The target was an SDR family NAD(P)-dependent oxidoreductase from Cyanophyceae, and the starting design was a 94-residue minibinder. All structures and outcomes described here came from modelling and have not been tested by experiment.

Target sequence: MKKVIVITGISRGLGRAMTDEFIRLGHTIIGCACSASAVEKLTNQYGNSHQFTCVNVADEKSVREWAAKTLGNYSTPDLLINNAAIINQPRSVWEVNSEEFSQLIDINIKGVANVMRHFLPLLETYDYLENS

Starting design: GFNIFDSKDFLEFQQKFIDMGFDENISEEERYEYFRAAGTMIFKGMPKEVLEELIKKLKEAKEKIKPDSFQDKIIKKVLEFNIKQYEKLLKKMN

Predicted complex (target, then binder):
Amino acid sequence: MKKVIVITGISRGLGRAMTDEFIRLGHTIIGCACSASAVEKLTNQYGNSHQFTCVNVADEKSVREWAAKTLGNYSTPDLLINNAAIINQPRSVWEVNSEEFSQLIDINIKGVANVMRHFLPLLETYDYLENS
Amino acid sequence: GFNIFDSKDFLEFQQKFIDMGFDENISEEERYEYFRAAGTMIFKGMPKEVLEELIKKLKEAKEKIKPDSFQDKIIKKVLEFNIKQYEKLLKKMN
């Protein structure tokens, strides 16, 4: 059965592999990546049956706008895969300064929080953000 | 056949990703990707007991990660945060 799957971090690695496989299985992908060129390549490859958007998940406003666009264009998502992270450098620990460490934390944590805040309500399963 | 939206298949899929996170035959960067993906999946209509089992598996995996590198420290913090997000979701199911 065709489903709508939201995946963050789709340009390469595991996120790209999951995107390719779910499309092969007949699902609709709503995906994002930080690289405009990667998004363009994916859009050219798979056409307009899917939505590929250039989004930095650490930017809450960009995630909010992306979620609004998705709701306007597609039915509610069936699966959320919150895969995005800063592309880690193949570097030893002594080459990662405190600013780089902070940036890695920001993307990996802020990105998850932003995507949960704006996409989880679209699954219509639970009101993740109303209860405190 | 395999169906990611079936509770048993979903949990098996997640366990395979956790197992890949500990696979010494692949790079640290690849292991990190698997741990991150394993901790971030939510499907519409997920049963409460599936979410409870997922939280349990992630907590066990997190405790097994040794903090030997920056990447290990980062992934432990990401898993901690993801577990907290799942726990918040679980509370709303009650």

A short binder strand, Met41 to Phe43, ran alongside the target strand containing Leu79 to Asn82, with backbone hydrogen bonds from binder Ile42 and Lys44 to target Leu80 and Asp78. On one side, Phe5 in the binder's opening loop rested on target Ile5 and Leu79, while its first and second helices covered target Leu14 and Met18. On the other, its fourth helix laid Phe70, Ile74 and Phe81 along the target helix bearing Phe101, Ile105, Ile109 and Val112. This design served as the current lead until a variant surpassed it.

When Ala37Glu and Leu89Ile were introduced, predicted binding was greatly weakened. The model could not place the binder reliably, so the new contacts were unknown. Binder Ala37 had sat at the edge of target Leu14 and Met18, where a larger, charged side chain would probably be hard to accommodate, although the change to Leu89, which had rested on target Tyr126, could also have contributed.

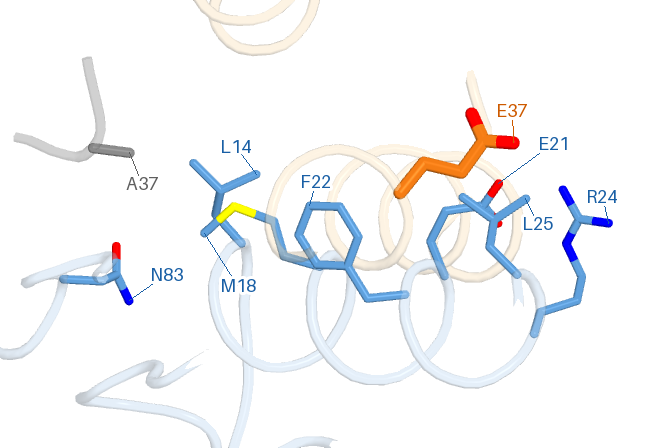
Ala37Glu overlaid on the earlier pose near target Leu14, Met18 and Asn83, with the old side chain gray, the new one orange and target residues blue. The close-ups each come from a single predicted structure, whose polar contacts are dashed; only those that persist from model to model count as bonds in the text.

Swapping in Asn82Asp and Lys92Arg gave a binder expected to bind much like the current lead. Near the end of the fourth helix, Arg92 formed a salt bridge with target Glu124 in place of lysine's hydrogen bond to the target Asp127 backbone. Binder position 82 gave up only a marginal contact, so the result may reflect an even trade.

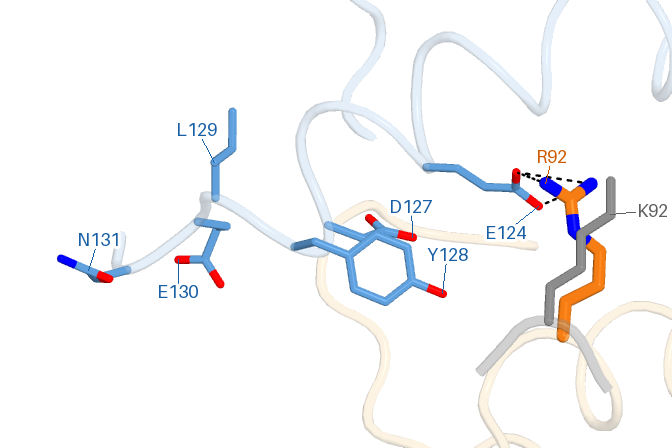
Lys92Arg beside target Glu124 and Asp127.

The variant with Met41Leu and Met46Leu underperformed the current lead in predicted binding. On the binder strand, Leu41 still lay against target Ile81, but in the following loop Leu46 lost a backbone hydrogen bond to target Tyr126. Leucine is branched and less flexible than methionine, and may have fitted either site less well.

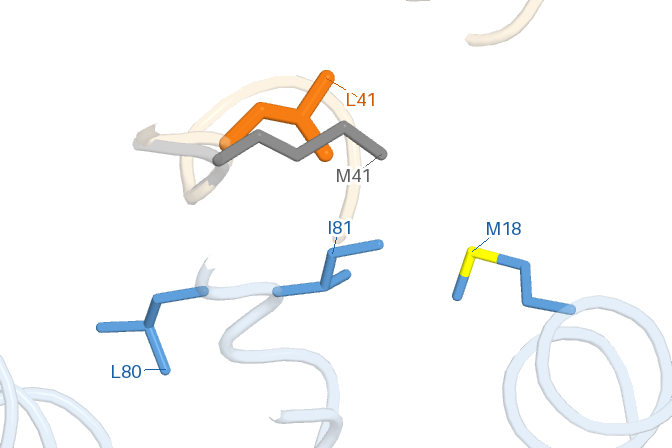
Met41Leu with target Met18, Leu80 and Ile81.

Calculations indicated that Arg36Lys with Met41Arg strongly disfavored complex formation. No dependable arrangement of the complex emerged. Arg36Lys preserved the charge beside target Ala85, whereas Met41Arg brought a new charge to the hydrophobic target Ile81, making it the likelier cause.

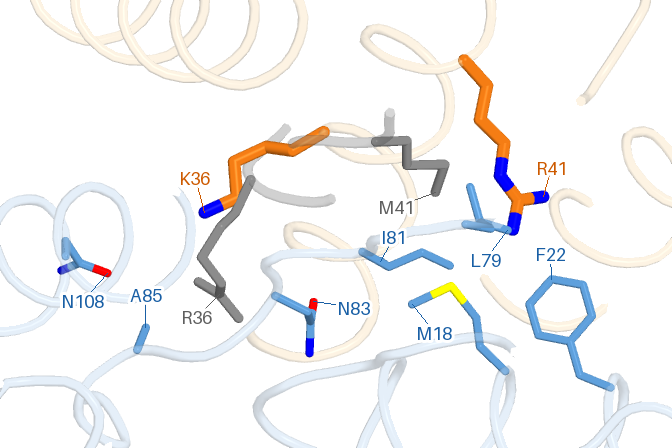
Arg36Lys and Met41Arg overlaid on the earlier pose near target Ile81, Asn83 and Ala85.

Introducing Glu29Arg and Glu33Tyr weakened modelled binding. Both lay on the binder's second helix. Arg29, at a position previously without steady contacts, approached the like-charged target Arg12, and Tyr33 left target Leu14 for Ala85. Removing two acids and adding a base near an arginine plausibly made the electrostatics less favorable.

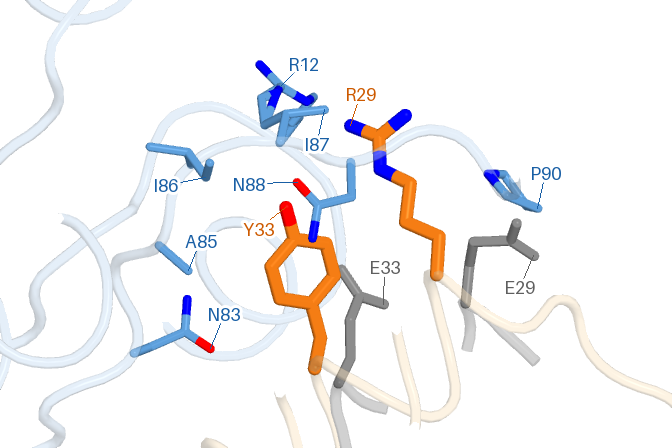
Glu29Arg and Glu33Tyr near target Arg12 and Ala85.

With Glu29Leu and Val78Gln swapped in, the binder was predicted to bind about as well as the current lead. Leu29 found target Ile87, Asn88 and Gln89, while Gln78, like the valine before it, only grazed the target helix. Binder Ile74 and Lys77 lost contact with target Ile105, perhaps cancelling any gain.

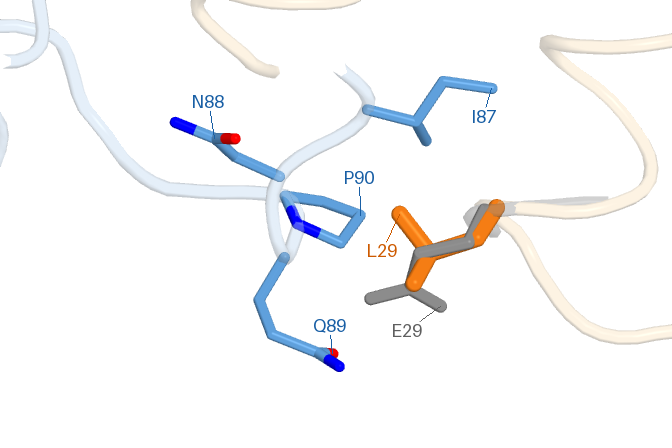
Glu29Leu beside target Ile87, Asn88 and Gln89.

The Tyr34Phe and Met46Trp variant paralleled the current lead in computed binding. Phe34 kept its ring against target Leu14, suggesting that the tyrosine hydroxyl was dispensable. Trp46 lost the backbone bond to target Tyr126 at no evident cost, which cast doubt on that bond as the reason for the Met41Leu and Met46Leu result.

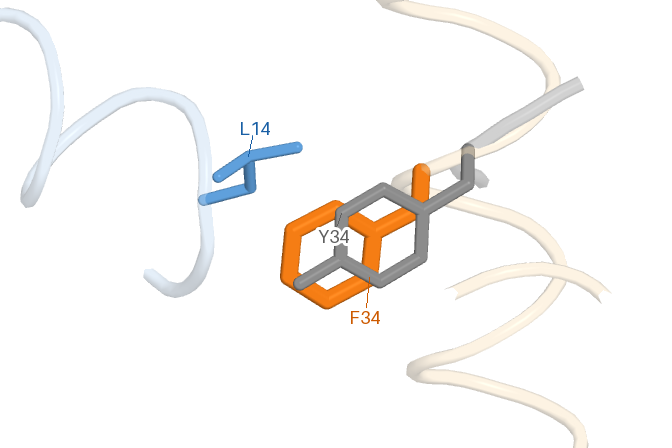
Tyr34Phe against target Leu14.

The calculations found Asn82Asp with Gln85Gly roughly neutral toward complex formation. On the fourth helix, Asp82 remained at the fringe of target Val112, and Gly85 gave up a hydrogen bond to target Tyr128. Either that bond mattered little or new contacts, such as binder Tyr32 against target Ala85 and Ile87, made up for it.

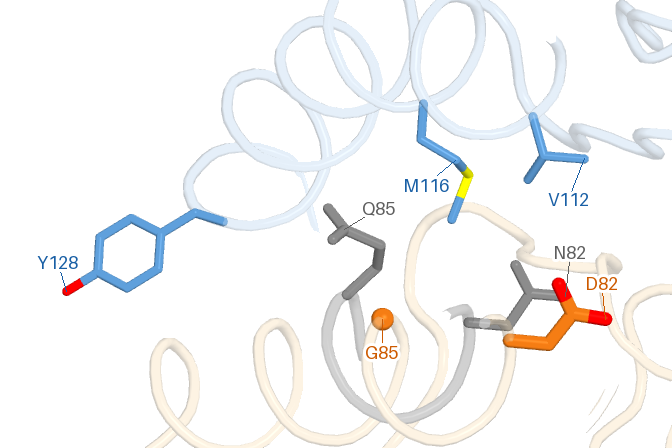
Gln85Gly and Asn82Asp near target Val112, Met116 and Tyr128.

When Tyr34Val and Met41Ser were introduced, predicted binding weakened. Val34 scarcely reached target Leu14, and Ser41 still met target Ile81 but with a small, polar side chain. Binder Phe17 also lost target Met18. Together the mutations probably left this hydrophobic surface poorly covered.

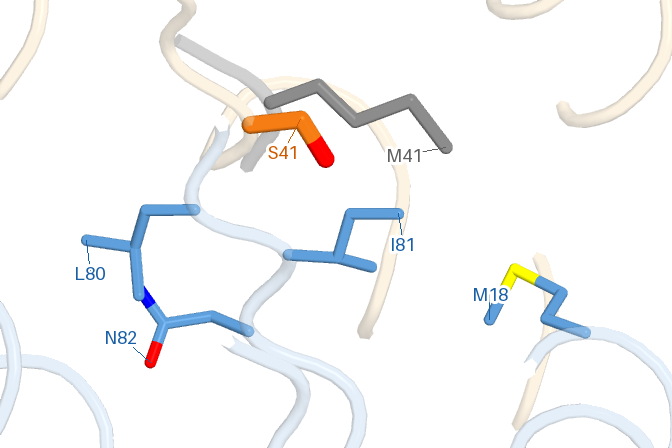
Met41Ser with target Met18, Leu80 and Ile81.

Swapping in Ile42Pro and Phe81Leu yielded a weaker binder in the model. Pro42 retained a backbone bond to target Leu80 and contact with Leu120 and Leu123, although proline has no amide hydrogen and generally suits strands poorly. Binder Leu81 touched only target Ile109, where phenylalanine had also spanned Val112 and Ala113. Either change could explain the loss.

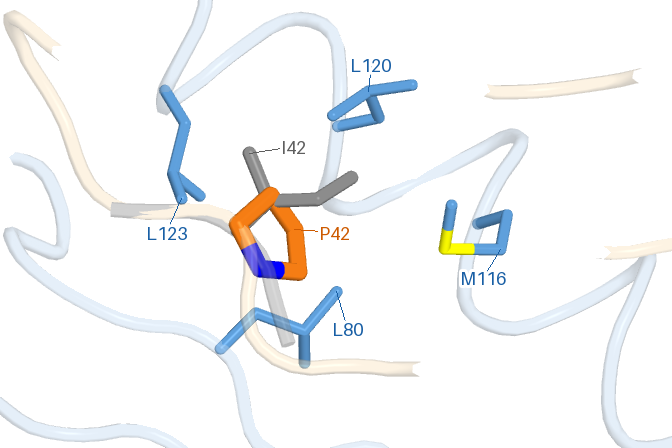
Ile42Pro among target Leu80, Met116, Leu120 and Leu123.

The variant carrying Phe5Ile and Phe17Leu fell short of the current lead in predicted binding. Binder Phe5 had covered target Lys3, Ile5, Asp78 and Leu79, but isoleucine merely brushed Lys3. On the first helix, Leu17 kept target Leu14 and lost Met18. The whole binder shifted, suggesting that one or both rings had helped seat it.

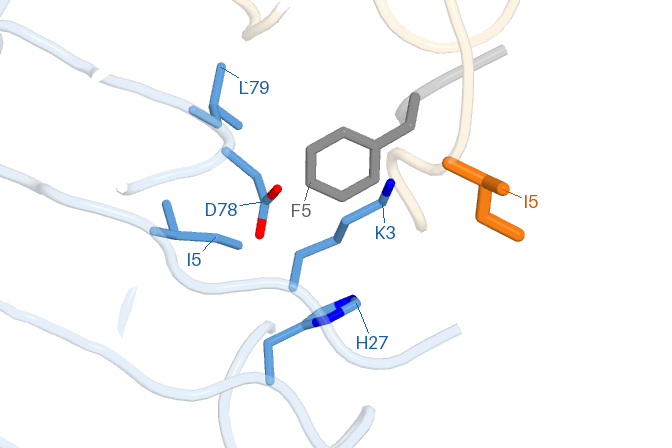
Phe5Ile near target Lys3, Ile5, Asp78 and Leu79.

Calculations indicated that Thr40Pro with Asn82Phe strongly disfavored complex formation. The binder's placement became too uncertain to assign contacts. At the end of the second helix, Thr40 had hydrogen-bonded to the backbone of target Asn82. Proline may have distorted this approach to the strand, or the bulky binder Phe82 may have crowded the interface.

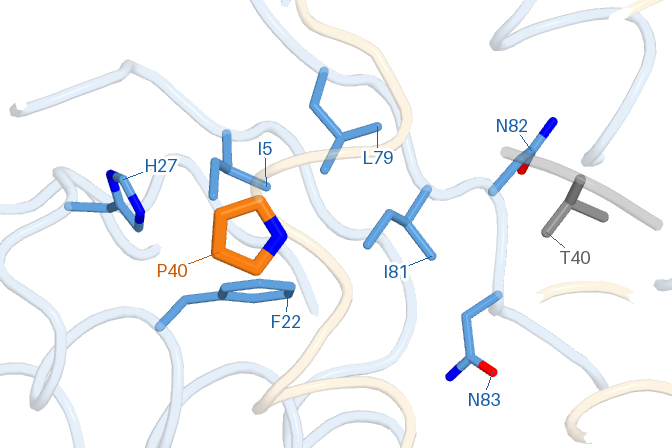
Thr40Pro overlaid on the earlier pose near target Ile81, Asn82 and Asn83.

Introducing Thr40Asp and Gln85Lys reduced predicted affinity. Asp40 made a backbone-to-backbone bond with target Asn82, and Lys85 exchanged the hydrogen bond to target Tyr128 for contact with Met116. Both mutations brought charges near hydrophobic target residues, where shedding water may have been costly.

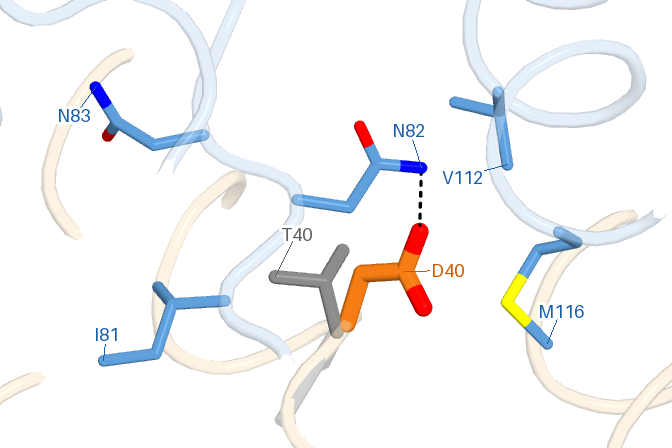
Thr40Asp near target Ile81, Asn82 and Met116.

With Glu33Arg and Ile42Leu swapped in, the expected result was a much weaker binder. Arg33 lost contact with target Leu14 and came close to target Arg12, again pairing like charges there. Leu42 kept the strand bond but no longer reached target Leu123, and binder Met41 lost target Ile81. Repulsion and poorer packing may both have counted.

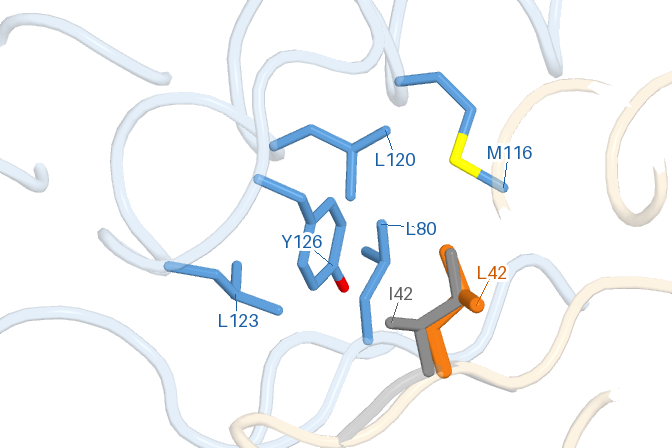
Ile42Leu among target Leu80, Met116, Leu120 and Leu123.

The Phe17Gly and Ala37Phe variant underperformed the current lead in modelled binding. Gly17 abandoned target Leu14 and Met18, while Phe37 reached both from the second helix, along with target Ile81. The relocated ring apparently did not compensate, and glycine may also have destabilized the first helix.

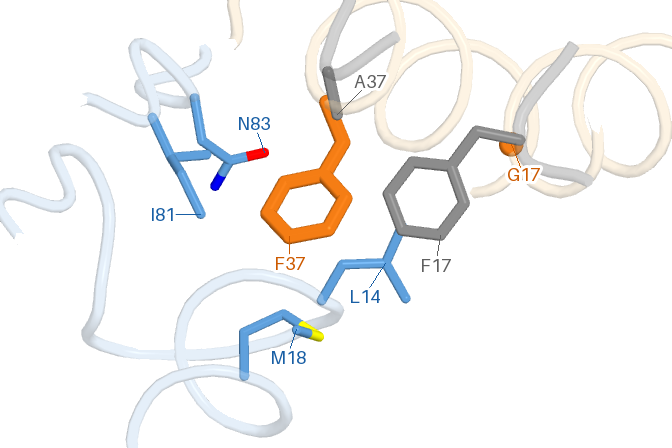
Ala37Phe and Phe17Gly beside target Leu14, Met18 and Ile81.

The calculations showed Ile42Phe with Phe43Val favoring complex formation. Phe42 preserved the backbone bond to target Leu80 and lay against Leu120 and Leu123, while binder Gln85 and Tyr86 took over contact with target Met116. Val43 only skimmed target Leu79, which phenylalanine had covered. A ring at position 42 may have filled the space better, and valine suits strands, but the contacts did not clearly explain the gain. This variant became the current lead, and both mutations were carried forward.

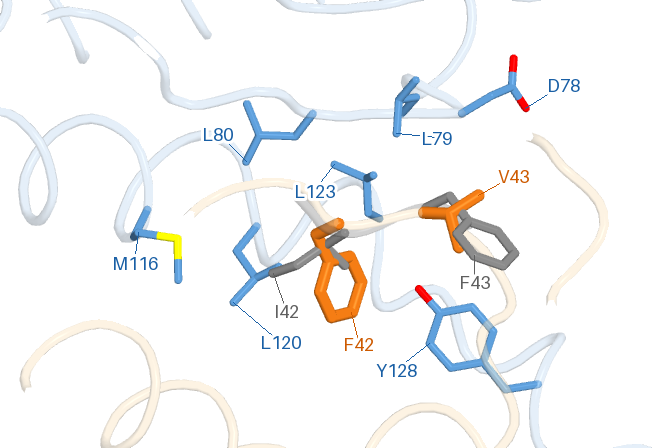
Ile42Phe and Phe43Val with target Leu79, Leu80, Leu120 and Leu123.

When Thr40Gly and Leu89Ile were introduced into this lead, predicted binding improved. Gly40 bonded backbone to backbone with target Asn82, as Asp40 had, but without a charged side chain to accommodate. Ile89 added target Leu120 to the position's existing contact with Glu124, and binder Val78 and Phe81 gained target Val112 and Met116, respectively. Neither mutation could be credited alone, but the result suggested that Ala37Glu had driven the first variant's large loss. Both were kept in the new current lead.

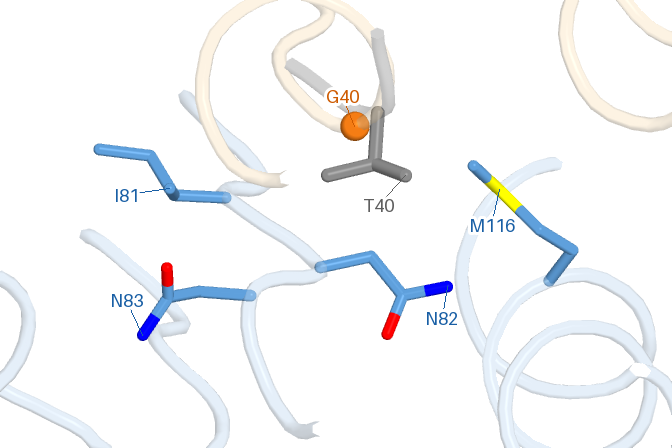
Thr40Gly beside target Ile81, Asn82 and Asn83.

Swapping in Val78Arg and Asn82Leu left predicted binding about level with the current lead. Arg78 hydrogen-bonded to the backbone of target Asn82 and Ala84, and binder Leu82 settled against target Val112 and Met116. These gains may have been offset, since position 78 lost target Ile109, binder Phe81 lost Met116, and the salt bridge from binder Lys92 to target Glu124 disappeared. Neither mutation was kept.

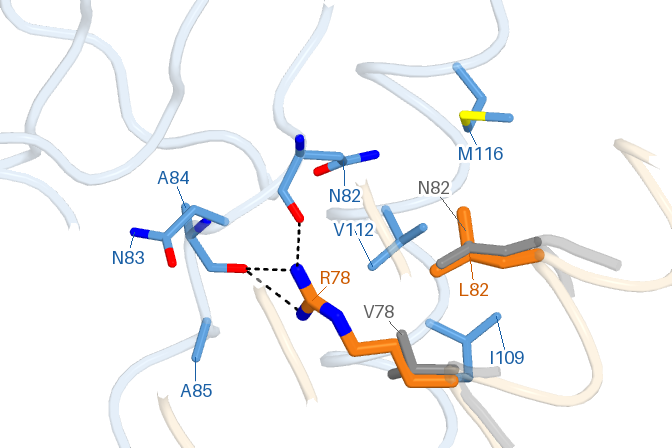
Val78Arg and Asn82Leu near target Asn82, Ala84, Val112 and Met116.

The best design overall therefore carried Thr40Gly, Ile42Phe, Phe43Val and Leu89Ile. It was predicted to bind far better than the starting design, with a confidently modelled interface.

Final design: GFNIFDSKDFLEFQQKFIDMGFDENISEEERYEYFRAAGGMFVKGMPKEVLEELIKKLKEAKEKIKPDSFQDKIIKKVLEFNIKQYEKILKKMN

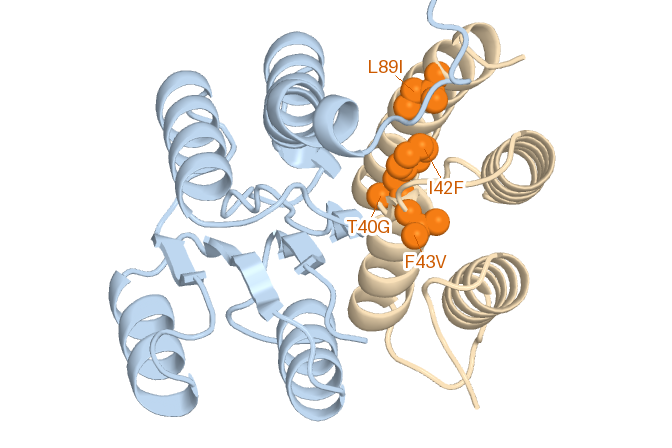
The final complex, with the target pale blue, the binder pale orange and side chains differing from the start as orange spheres.

For this target, the predictions favored a binder that paired with the exposed strand through backbone bonds from positions 40, 42 and 44 to target Asn82, Leu80 and Asp78, with hydrophobic side chains on both flanks. The preferred combinations were Gly40 with Ile89, and Phe42 with Val43, placing Phe42 and Ile89 against target Leu120. They also favored keeping aromatic rings at binder positions 5, 17, 34 and 81, covering target Leu79, Met18, Leu14 and the Ile109 to Met116 surface, along with Met41 on the strand. Binder Glu29 and Glu33 suited target Arg12, both forming salt bridges with it in the final model, while positions 78, 82 and 85 tolerated some variation.

Because mutations came in pairs, the warnings are inferences. The predictions argued against positive charge near target Arg12, charged side chains at binder positions 37, 40 and 41, proline at 40 or 42, and shrinking the rings that covered the target's hydrophobic patches.